# Designing a nanobody against a DUF3124 protein

The target is a DUF3124 domain-containing protein from Oscillatoriales.

Target sequence: MKQIFQCIFLTIAITLLWSCTSTQIIQQPLSQSSQDNNTAIAVNSPSAQETEIILTENLEIATGQTIYVPIYSHVYYANQQRIYNLSATLSIRNTDLTNSIIITAVKYYDTDGKLVKQYVQNPLKLGPLVSRDFYLEQKDTTGGSGANFLVEWVAEKQVNEPIVEAVMVGVSGSQAVAFSSSGKVIQNKIK

Starting nanobody, numbered sequentially along the chain: QVQLAESGGGLVQPGGSLRLSCSASGGAFILFNLGWYRQAPGKQRELVASIGFGFDGDTNYADSVKGRFTISRDNVEKRVYLEMNNLKPEDTAVYYCNARLNGKDYWGQGTQVTVSS

Co-folded model of the target and the binder:
Amino acid sequence: MKQIFQCIFLTIAITLLWSCTSTQIIQQPLSQSSQDNNTAIAVNSPSAQETEIILTENLEIATGQTIYVPIYSHVYYANQQRIYNLSATLSIRNTDLTNSIIITAVKYYDTDGKLVKQYVQNPLKLGPLVSRDFYLEQKDTTGGSGANFLVEWVAEKQVNEPIVEAVMVGVSGSQAVAFSSSGKVIQNKIK
Amino acid sequence: QVQLAESGGGLVQPGGSLRLSCSASGGAFILFNLGWYRQAPGKQRELVASIGFGFDGDTNYADSVKGRFTISRDNVEKRVYLEMNNLKPEDTAVYYCNARLNGKDYWGQGTQVTVSS
């Protein structure tokens, strides 16, 4: 009798702790990031100039890739005359636990393959597990539904491949659409 | 220290061709913006062509050389090239290799190109 009651109380206490943890995780509402003064939340990500690459003799590049990321500045709904404009957030994530990568290009191309914008003016170093994002505003319709980012990166050593992906978000009235696009490696560079 | 060395200059007749080469040592070559500049006697050094860092860096050309000159880079061999076709006497100058990163410039010693009949 006493030993069974102790096991029951311990089981209840464990489940309550897990429930509280899960409830806290759910408390990341999208509305906090979309407040009016939070459209003015400058994503104060370090600029390429703030992440200086110190050039030293004998710095050698061992590996690199070019990654294609499909981007939609809009989608059609109902018919081709109905357009839902989208923002896009490109994310470049260094998944290596110990080594840095260097971003050498982030280029936005429209549906016709025309370069629209280059986002990286200087090489950008990402330390272990560091991520960097690049943003296309919902009002920016220059890309179309067949746009892309081309991302180039290099590293001094063999590294875990970075994750490169985009999230498109459209908000209109009380409705929102969100979906992701995964990057595809289209070239492996330098052994 | 980044070091640059030009080669491939010389004397050529009008309408001829030359290929300039610049080898680089020190630093990570792929991270540099690269360019060719030239300086004629009594004139200021001017940009001839540039190529951006990375695998597929953008190219830019002076108007006087568009369609005649081609810049390229070889990131494996750590070289930048200038293919010069249909050369004119006005192209006579010392040609300099340039590498730029984070606002800092590195220069080669220059190679003479002379176009004369």

All structures and binding changes here are computed predictions, unconfirmed by measurement.

## CDR1 and CDR2 around target P123

Does F to W at position 53 hurt or help binding? In the starting design, the first reference, this CDR2 phenylalanine rests on target T104 and V120 through P123.

It is predicted to hurt greatly. The binder no longer docks convincingly, perhaps because the larger, rigid ring does not fit.

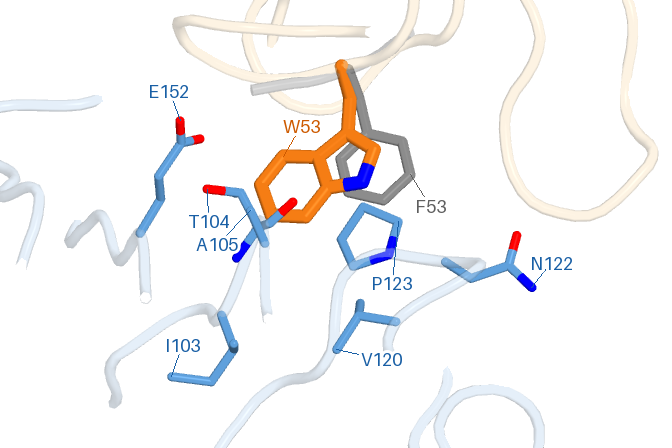
F to W at position 53, laid onto the reference pose near target T104, V120 and P123, with the old side chain gray, the new one orange and target residues blue. Only one of the repeated predictions is pictured each time, with dashes for its possible hydrogen bonds; only those that persist from model to model count as bonds in the text.

What about A to F at position 28 with F to N at position 53? Binder A28, in CDR1, touches target L59 and I61, while F53 covers the T104 and P123 patch.

Predicted binding is badly impaired, and no reliable pose emerges. Crowding at 28 or lost nonpolar contact at 53 could be responsible.

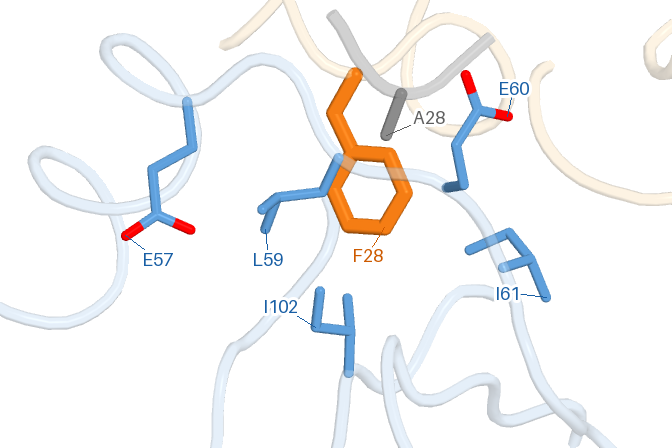
A to F at position 28, near target L59, E60 and I61.

Would L to Y at position 31 with G to S at position 54 disrupt binding? Binder L31 sits against target I53, I102 and P123, and G54 grazes target T104 and E152.

Yes, modelled binding weakens. The tyrosine hydrogen-bonds to target E156 but leaves target I53. The serine bonds to target K107, which loses its bond to the backbone of binder D56. The new polar contacts apparently do not repay these losses.

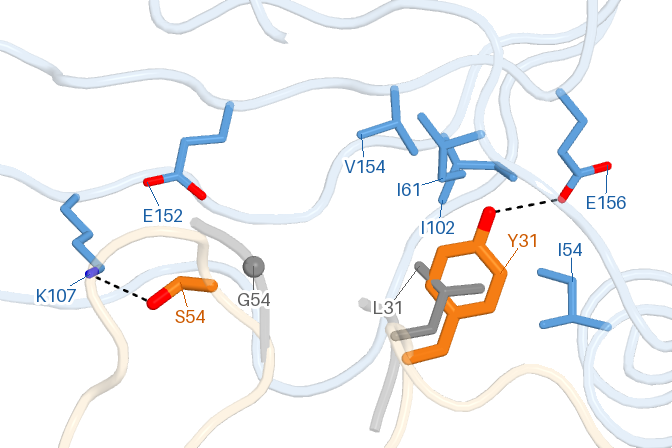
L to Y at position 31 and G to S at position 54, with target I102, K107 and E156.

## CDR3 and the flanking loops

Does N to F at position 102 help or hurt? This CDR3 asparagine only brushes target E52, I53 and N122.

It is predicted to help, and the variant becomes the reference. The ring packs against target P46, T51, I54, L55 and N122, probably burying nonpolar surface that asparagine left unused. Binder G27 also gains a backbone bond to target E57.

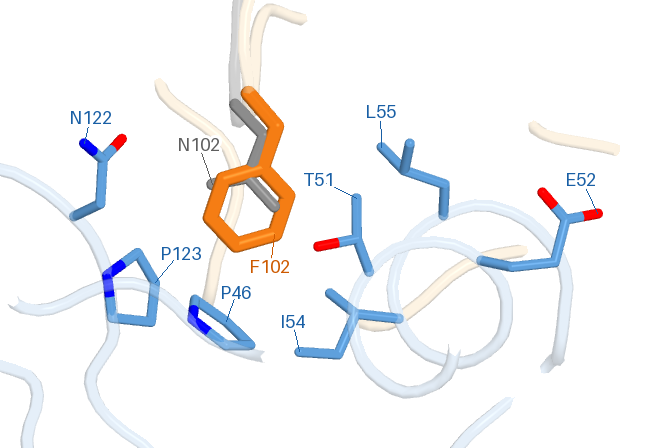
N to F at position 102, among target P46, T51, I54, L55 and N122.

How does binding respond to F to H at position 55 with Y to F at position 106? Binder F55, in CDR2, lies on target E152, V154 and K189, with its backbone bonded to E152. Binder Y106, in CDR3, skims target L55.

Computed binding is severely impaired. The binder docks differently, with the histidine making no lasting contact and the new phenylalanine just reaching target T56. Losing the ring at 55 is a plausible cause, though neither mutation is tested alone.

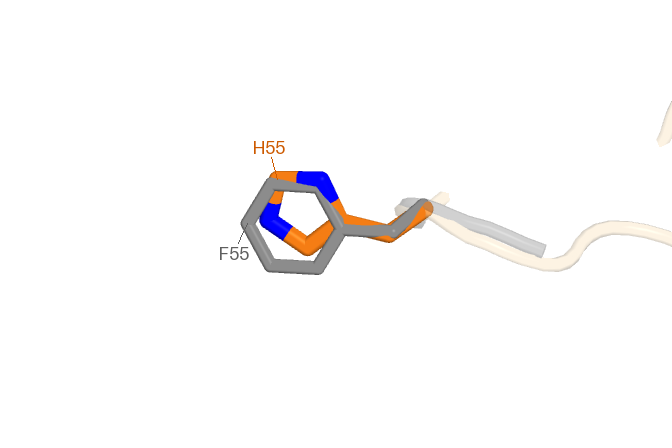
F to H at position 55, with the old binder laid onto the new pose and no target residue close enough to draw.

Would G to T at position 26 with F to R at position 53 disrupt binding? Binder G26, in CDR1, lightly touches target E57 and N58, and F53 lies on target T104 and Q121 through P123.

No, predicted binding improves, and both mutations enter the reference. The arginine bonds to the backbone of target Q121 while still touching P123. The threonine has no stable contact, but binder G27 switches its backbone bond from target E57 to I61, and binder I30 reaches target V154. Either the new bond at 53 or the resettled CDR1 could explain the gain.

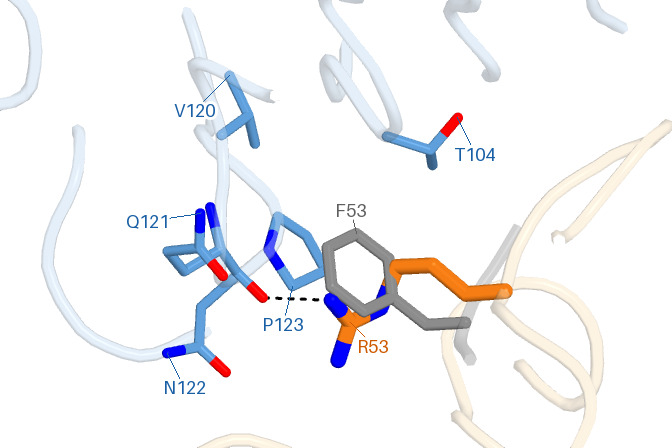
F to R at position 53, beside target T104, Q121 and P123.

## CDR2 and CDR1 along the target's strands and loops

Do R to I at position 53 and F to E at position 55 hurt or help? Binder R53 contacts target Q121 and P123, while F55 now spans target G64, Q65, E152, V154 and K189.

They are predicted to hurt. The isoleucine packs on target T104, N122 and P123. The glutamate keeps only target E152 and K189, and binder D58 loses its salt bridge to target K107. An acid beside target E152 may be repelled, and it covers V154 poorly.

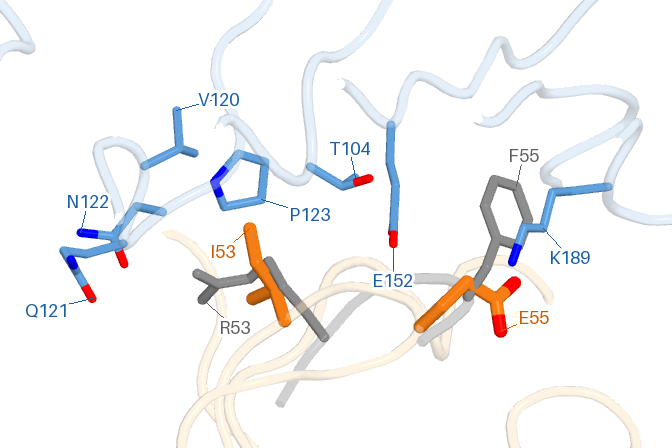
F to E at position 55 and R to I at position 53, with target T104, P123, E152 and K189.

What follows from G to R at position 27 with R to I at position 53? Binder G27 pairs its backbone with target I61, and R53 bonds to target Q121 and touches P123.

Modelled binding improves, making this the reference. In a shifted pose, binder R27 keeps the backbone pairing and forms a salt bridge with target E60, replacing one from binder K78. Binder I53 packs on target T104, N122 and P123, while binder T26 and A28 gain contact with target E57, and L31 with target I61. Credit cannot be divided, but the result suggests that the glutamate was the previous trial's liability.

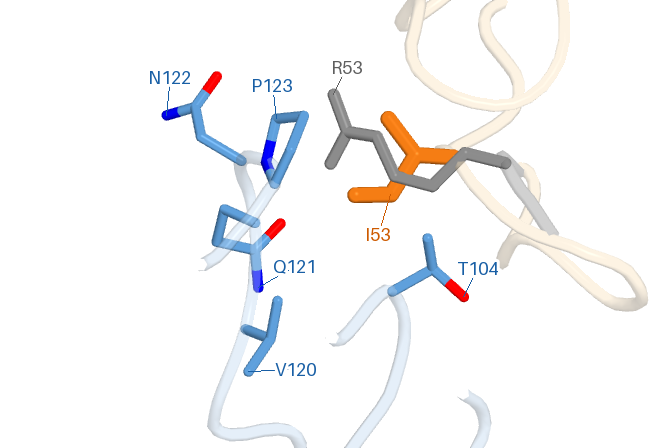
R to I at position 53, against target T104, N122 and P123.

Would F to N at position 55 with K to Y at position 104 disrupt binding? Binder F55 covers target E152, V154 and K189, and K104, in CDR3, leans on target I53.

Yes, the predicted loss is large. The asparagine hydrogen-bonds to target E152 but gives up V154 and K189, and the tyrosine moves to target T51. The pose shifts, and CDR1 loses contacts with target E57 and I61. A small polar group seems a poor substitute for the ring, though the tyrosine may contribute.

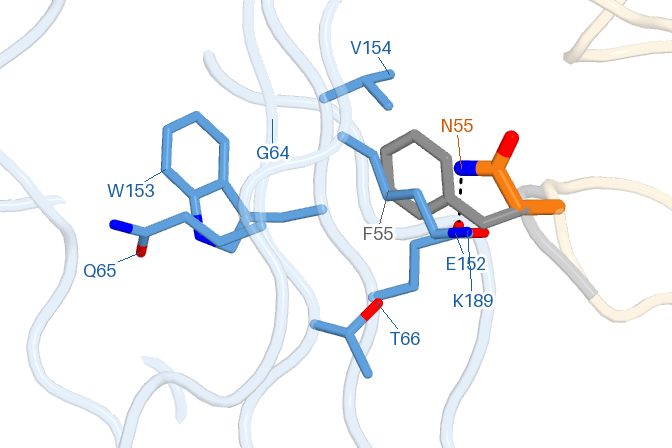
F to N at position 55, near target E152, V154 and K189.

Do R to S at position 27 and I to V at position 53 help or hurt? Binder R27 engages target E60 and I61, and I53 touches target T104, N122 and P123.

They are expected to hurt considerably. The serine bonds to the backbone of target L59 but cannot form the E60 salt bridge, and the valine reaches only target T104. Both shorter side chains give up contacts, so either may matter.

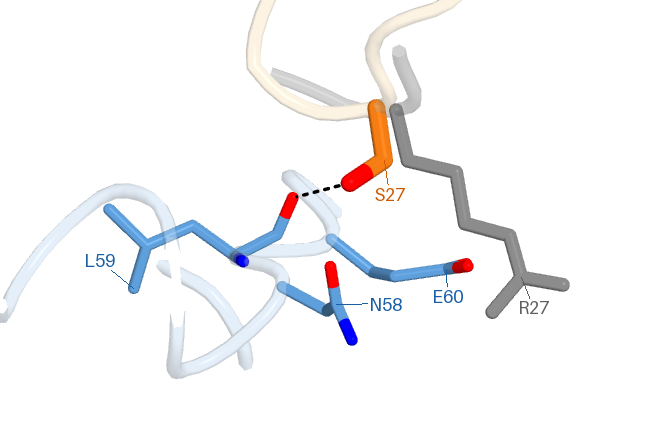
R to S at position 27, beside target N58, L59 and E60.

## The loops around target E57

What do F to N at position 55 and Y to L at position 106 do to binding? Binder F55 rests on target E152, V154 and K189, and Y106 now hydrogen-bonds to target E57.

They sharply impair predicted binding. The asparagine bonds to target E152 and K191, and the leucine settles on target L55 as the pose shifts. Lost packing on target V154 and lost contacts with E57 probably outweigh these gains.

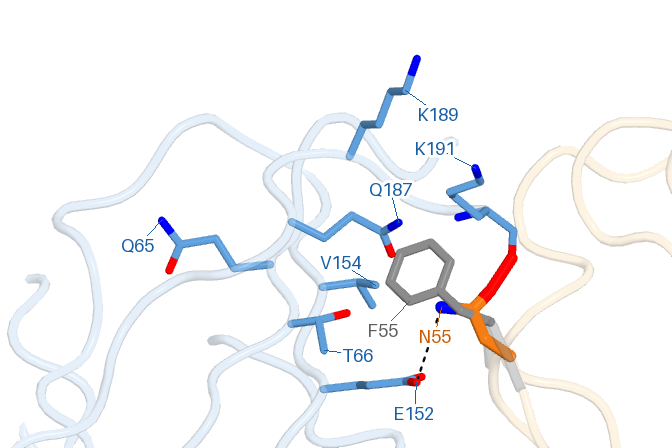
F to N at position 55, with target E152, V154, K189 and K191.

Would L to T at position 101 disrupt binding? This CDR3 leucine nestles among target I53, T56, E57 and P123.

Yes, computed binding falls. Threonine only grazes target N122 and P123, and binder A28, L31 and F102 each lose a contact. Leucine's longer nonpolar side chain likely fills this space and steadies its neighbours.

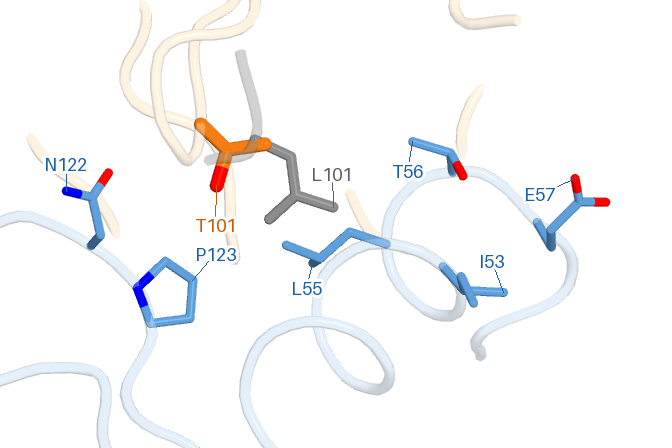
L to T at position 101, among target I53, T56, E57 and P123.

Does L to W at position 31 hurt or help? The leucine sits on target I61, I102 and P123.

It is predicted to hurt greatly. Tryptophan keeps those partners and adds target I54, L59, T104 and V154, but the pose shifts and binder T26, R27 and A28 lose contacts with target E57 and E60. The bulky ring seems to gain its contacts by displacing the rest of CDR1.

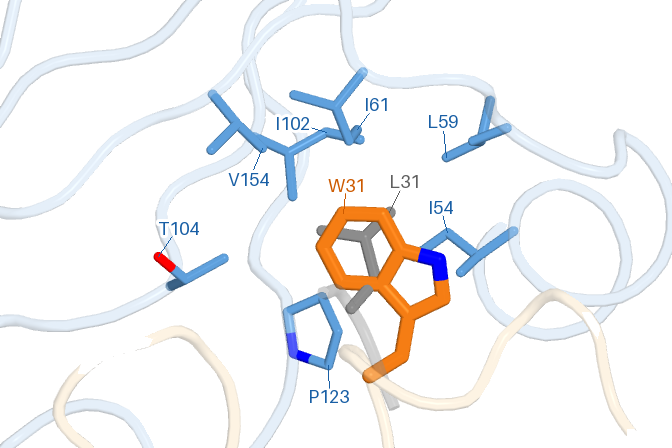
L to W at position 31, surrounded by target L59, I61, I102, P123 and V154.

How does binding fare with I to N at position 53 and Y to V at position 106? Binder I53 covers target T104, N122 and P123, and Y106 bonds to target E57.

It is strongly impaired in the model. The asparagine retains only target P123, the valine makes no lasting contact, and binder T26 and A28 let go of target E57. Thinner packing at 53 and the missing tyrosine hydroxyl are both plausible causes.

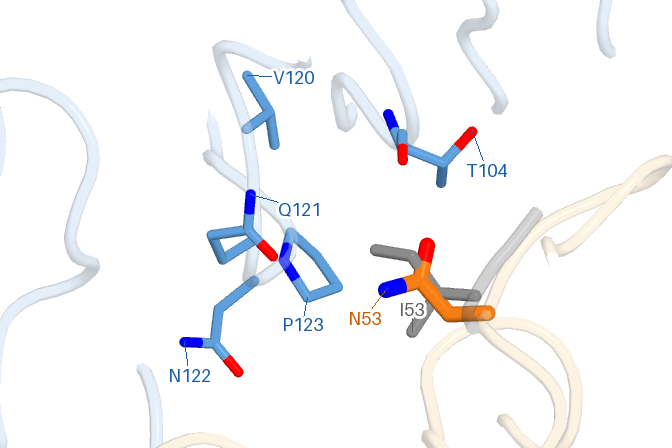
I to N at position 53, near target T104, N122 and P123.

Would A to R at position 28 disrupt binding? The alanine touches target E57 and L59 and pairs its backbone with L59.

Yes, predicted binding declines. Arginine forms a salt bridge with target E156 and bonds to the backbone of E57, but the L59 pairing disappears, as does binder L31's contact with target I61. A small residue probably lets CDR1 lie closer to the target.

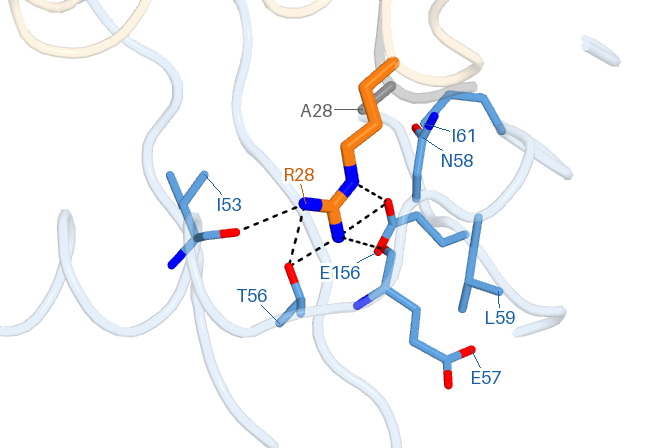
A to R at position 28, with target E57, L59 and E156.

## Target I61, P123 and K107

Do L to K at position 31 and L to D at position 101 help or hurt? Both leucines touch target P123, with L31 also on target I61 and I102, and L101 on target I53, T56 and E57.

They are predicted to hurt severely, leaving no credible pose. Burying charges on this largely nonpolar surface is likely costly.

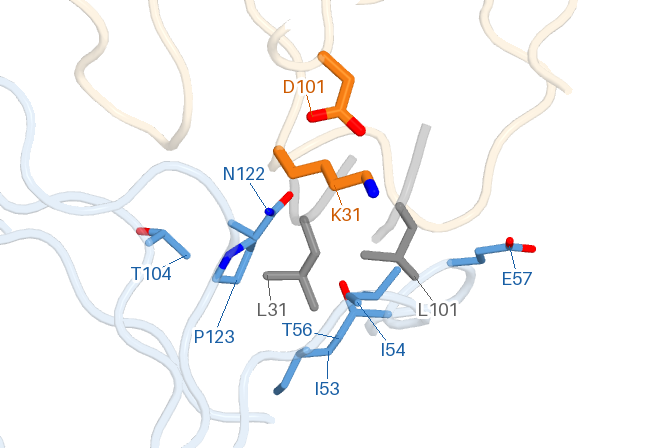
L to K at position 31 and L to D at position 101, near target I53, E57 and P123.

What about L to W at position 31 with N to I at position 33? Binder L31 packs on target I61, I102 and P123, and N33, also in CDR1, bonds to the backbone of target Q121.

Computed binding is greatly impaired, and docking becomes uncertain. The tryptophan was already damaging alone, so the cost of removing asparagine's hydrogen bond is unclear.

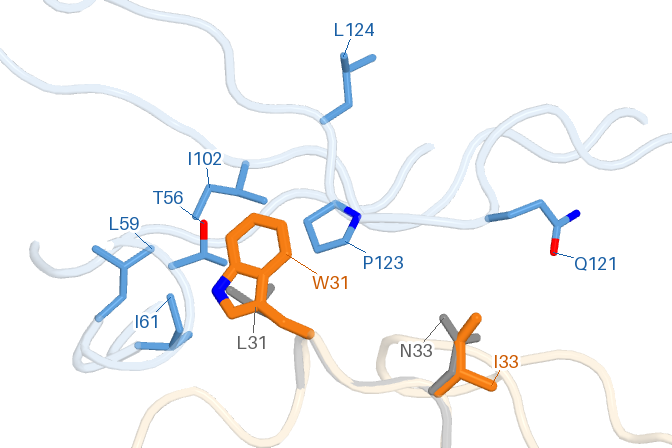
L to W at position 31 and N to I at position 33, laid onto the reference pose near target I61, Q121 and P123.

Would I to S at position 30 with D to E at position 58 disrupt binding? Binder I30, in CDR1, touches target I61. Binder D58, in CDR2, forms a salt bridge with target K107 and a hydrogen bond with Q118.

Yes, the predicted disruption is large, with no dependable pose. Serine may leave target I61 uncovered, or the longer acid may misalign the polar contacts.

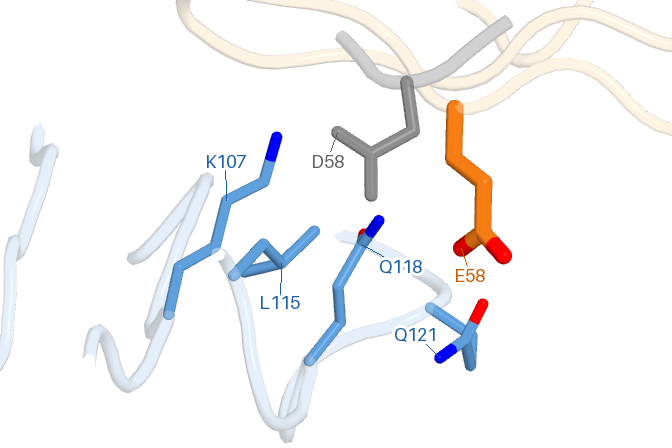
D to E at position 58, near target K107, L115 and Q118.

## What this target wants from a binder

The best design is the reference from the eighth trial, carrying T26, R27, I53 and F102. It is predicted to bind far better than the start, with a confidently modelled interface.

Final sequence: QVQLAESGGGLVQPGGSLRLSCSASTRAFILFNLGWYRQAPGKQRELVASIGIGFDGDTNYADSVKGRFTISRDNVEKRVYLEMNNLKPEDTAVYYCNARLFGKDYWGQGTQVTVSS

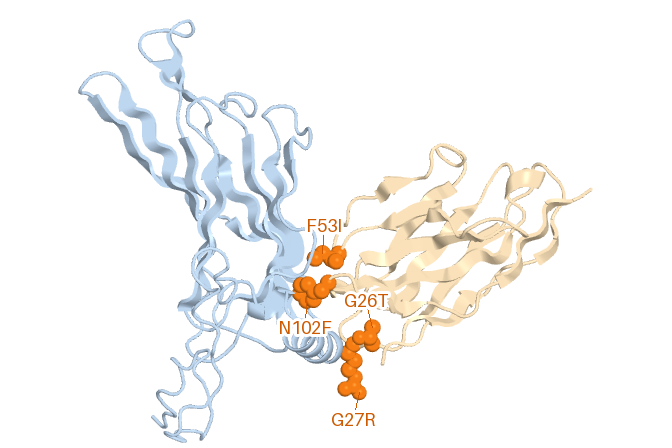
The final complex, with the target pale blue, the binder pale orange and side chains that differ from the start as orange spheres.

The predictions favor a well-fitted nonpolar core around target P123: leucine at binder positions 31 and 101, phenylalanine at 102, and isoleucine at 53, where arginine is also accommodated. They also favor a small residue at 28, which preserves backbone pairing with target L59.

Evidence for the rim comes from paired mutations and is less certain. It points to phenylalanine at binder position 55 over target V154, isoleucine at 30 on target I61, arginine at 27 for target E60, aspartate at 58 for target K107, and tyrosine at 106 for target E57.

The predictions argue against tryptophan at 31 or 53, a long side chain at 28, and polar or charged replacements at 31, 55 and 101. They do not favor an extra salt bridge or wider packing when it displaces the CDR1 contacts with target E57 through I61.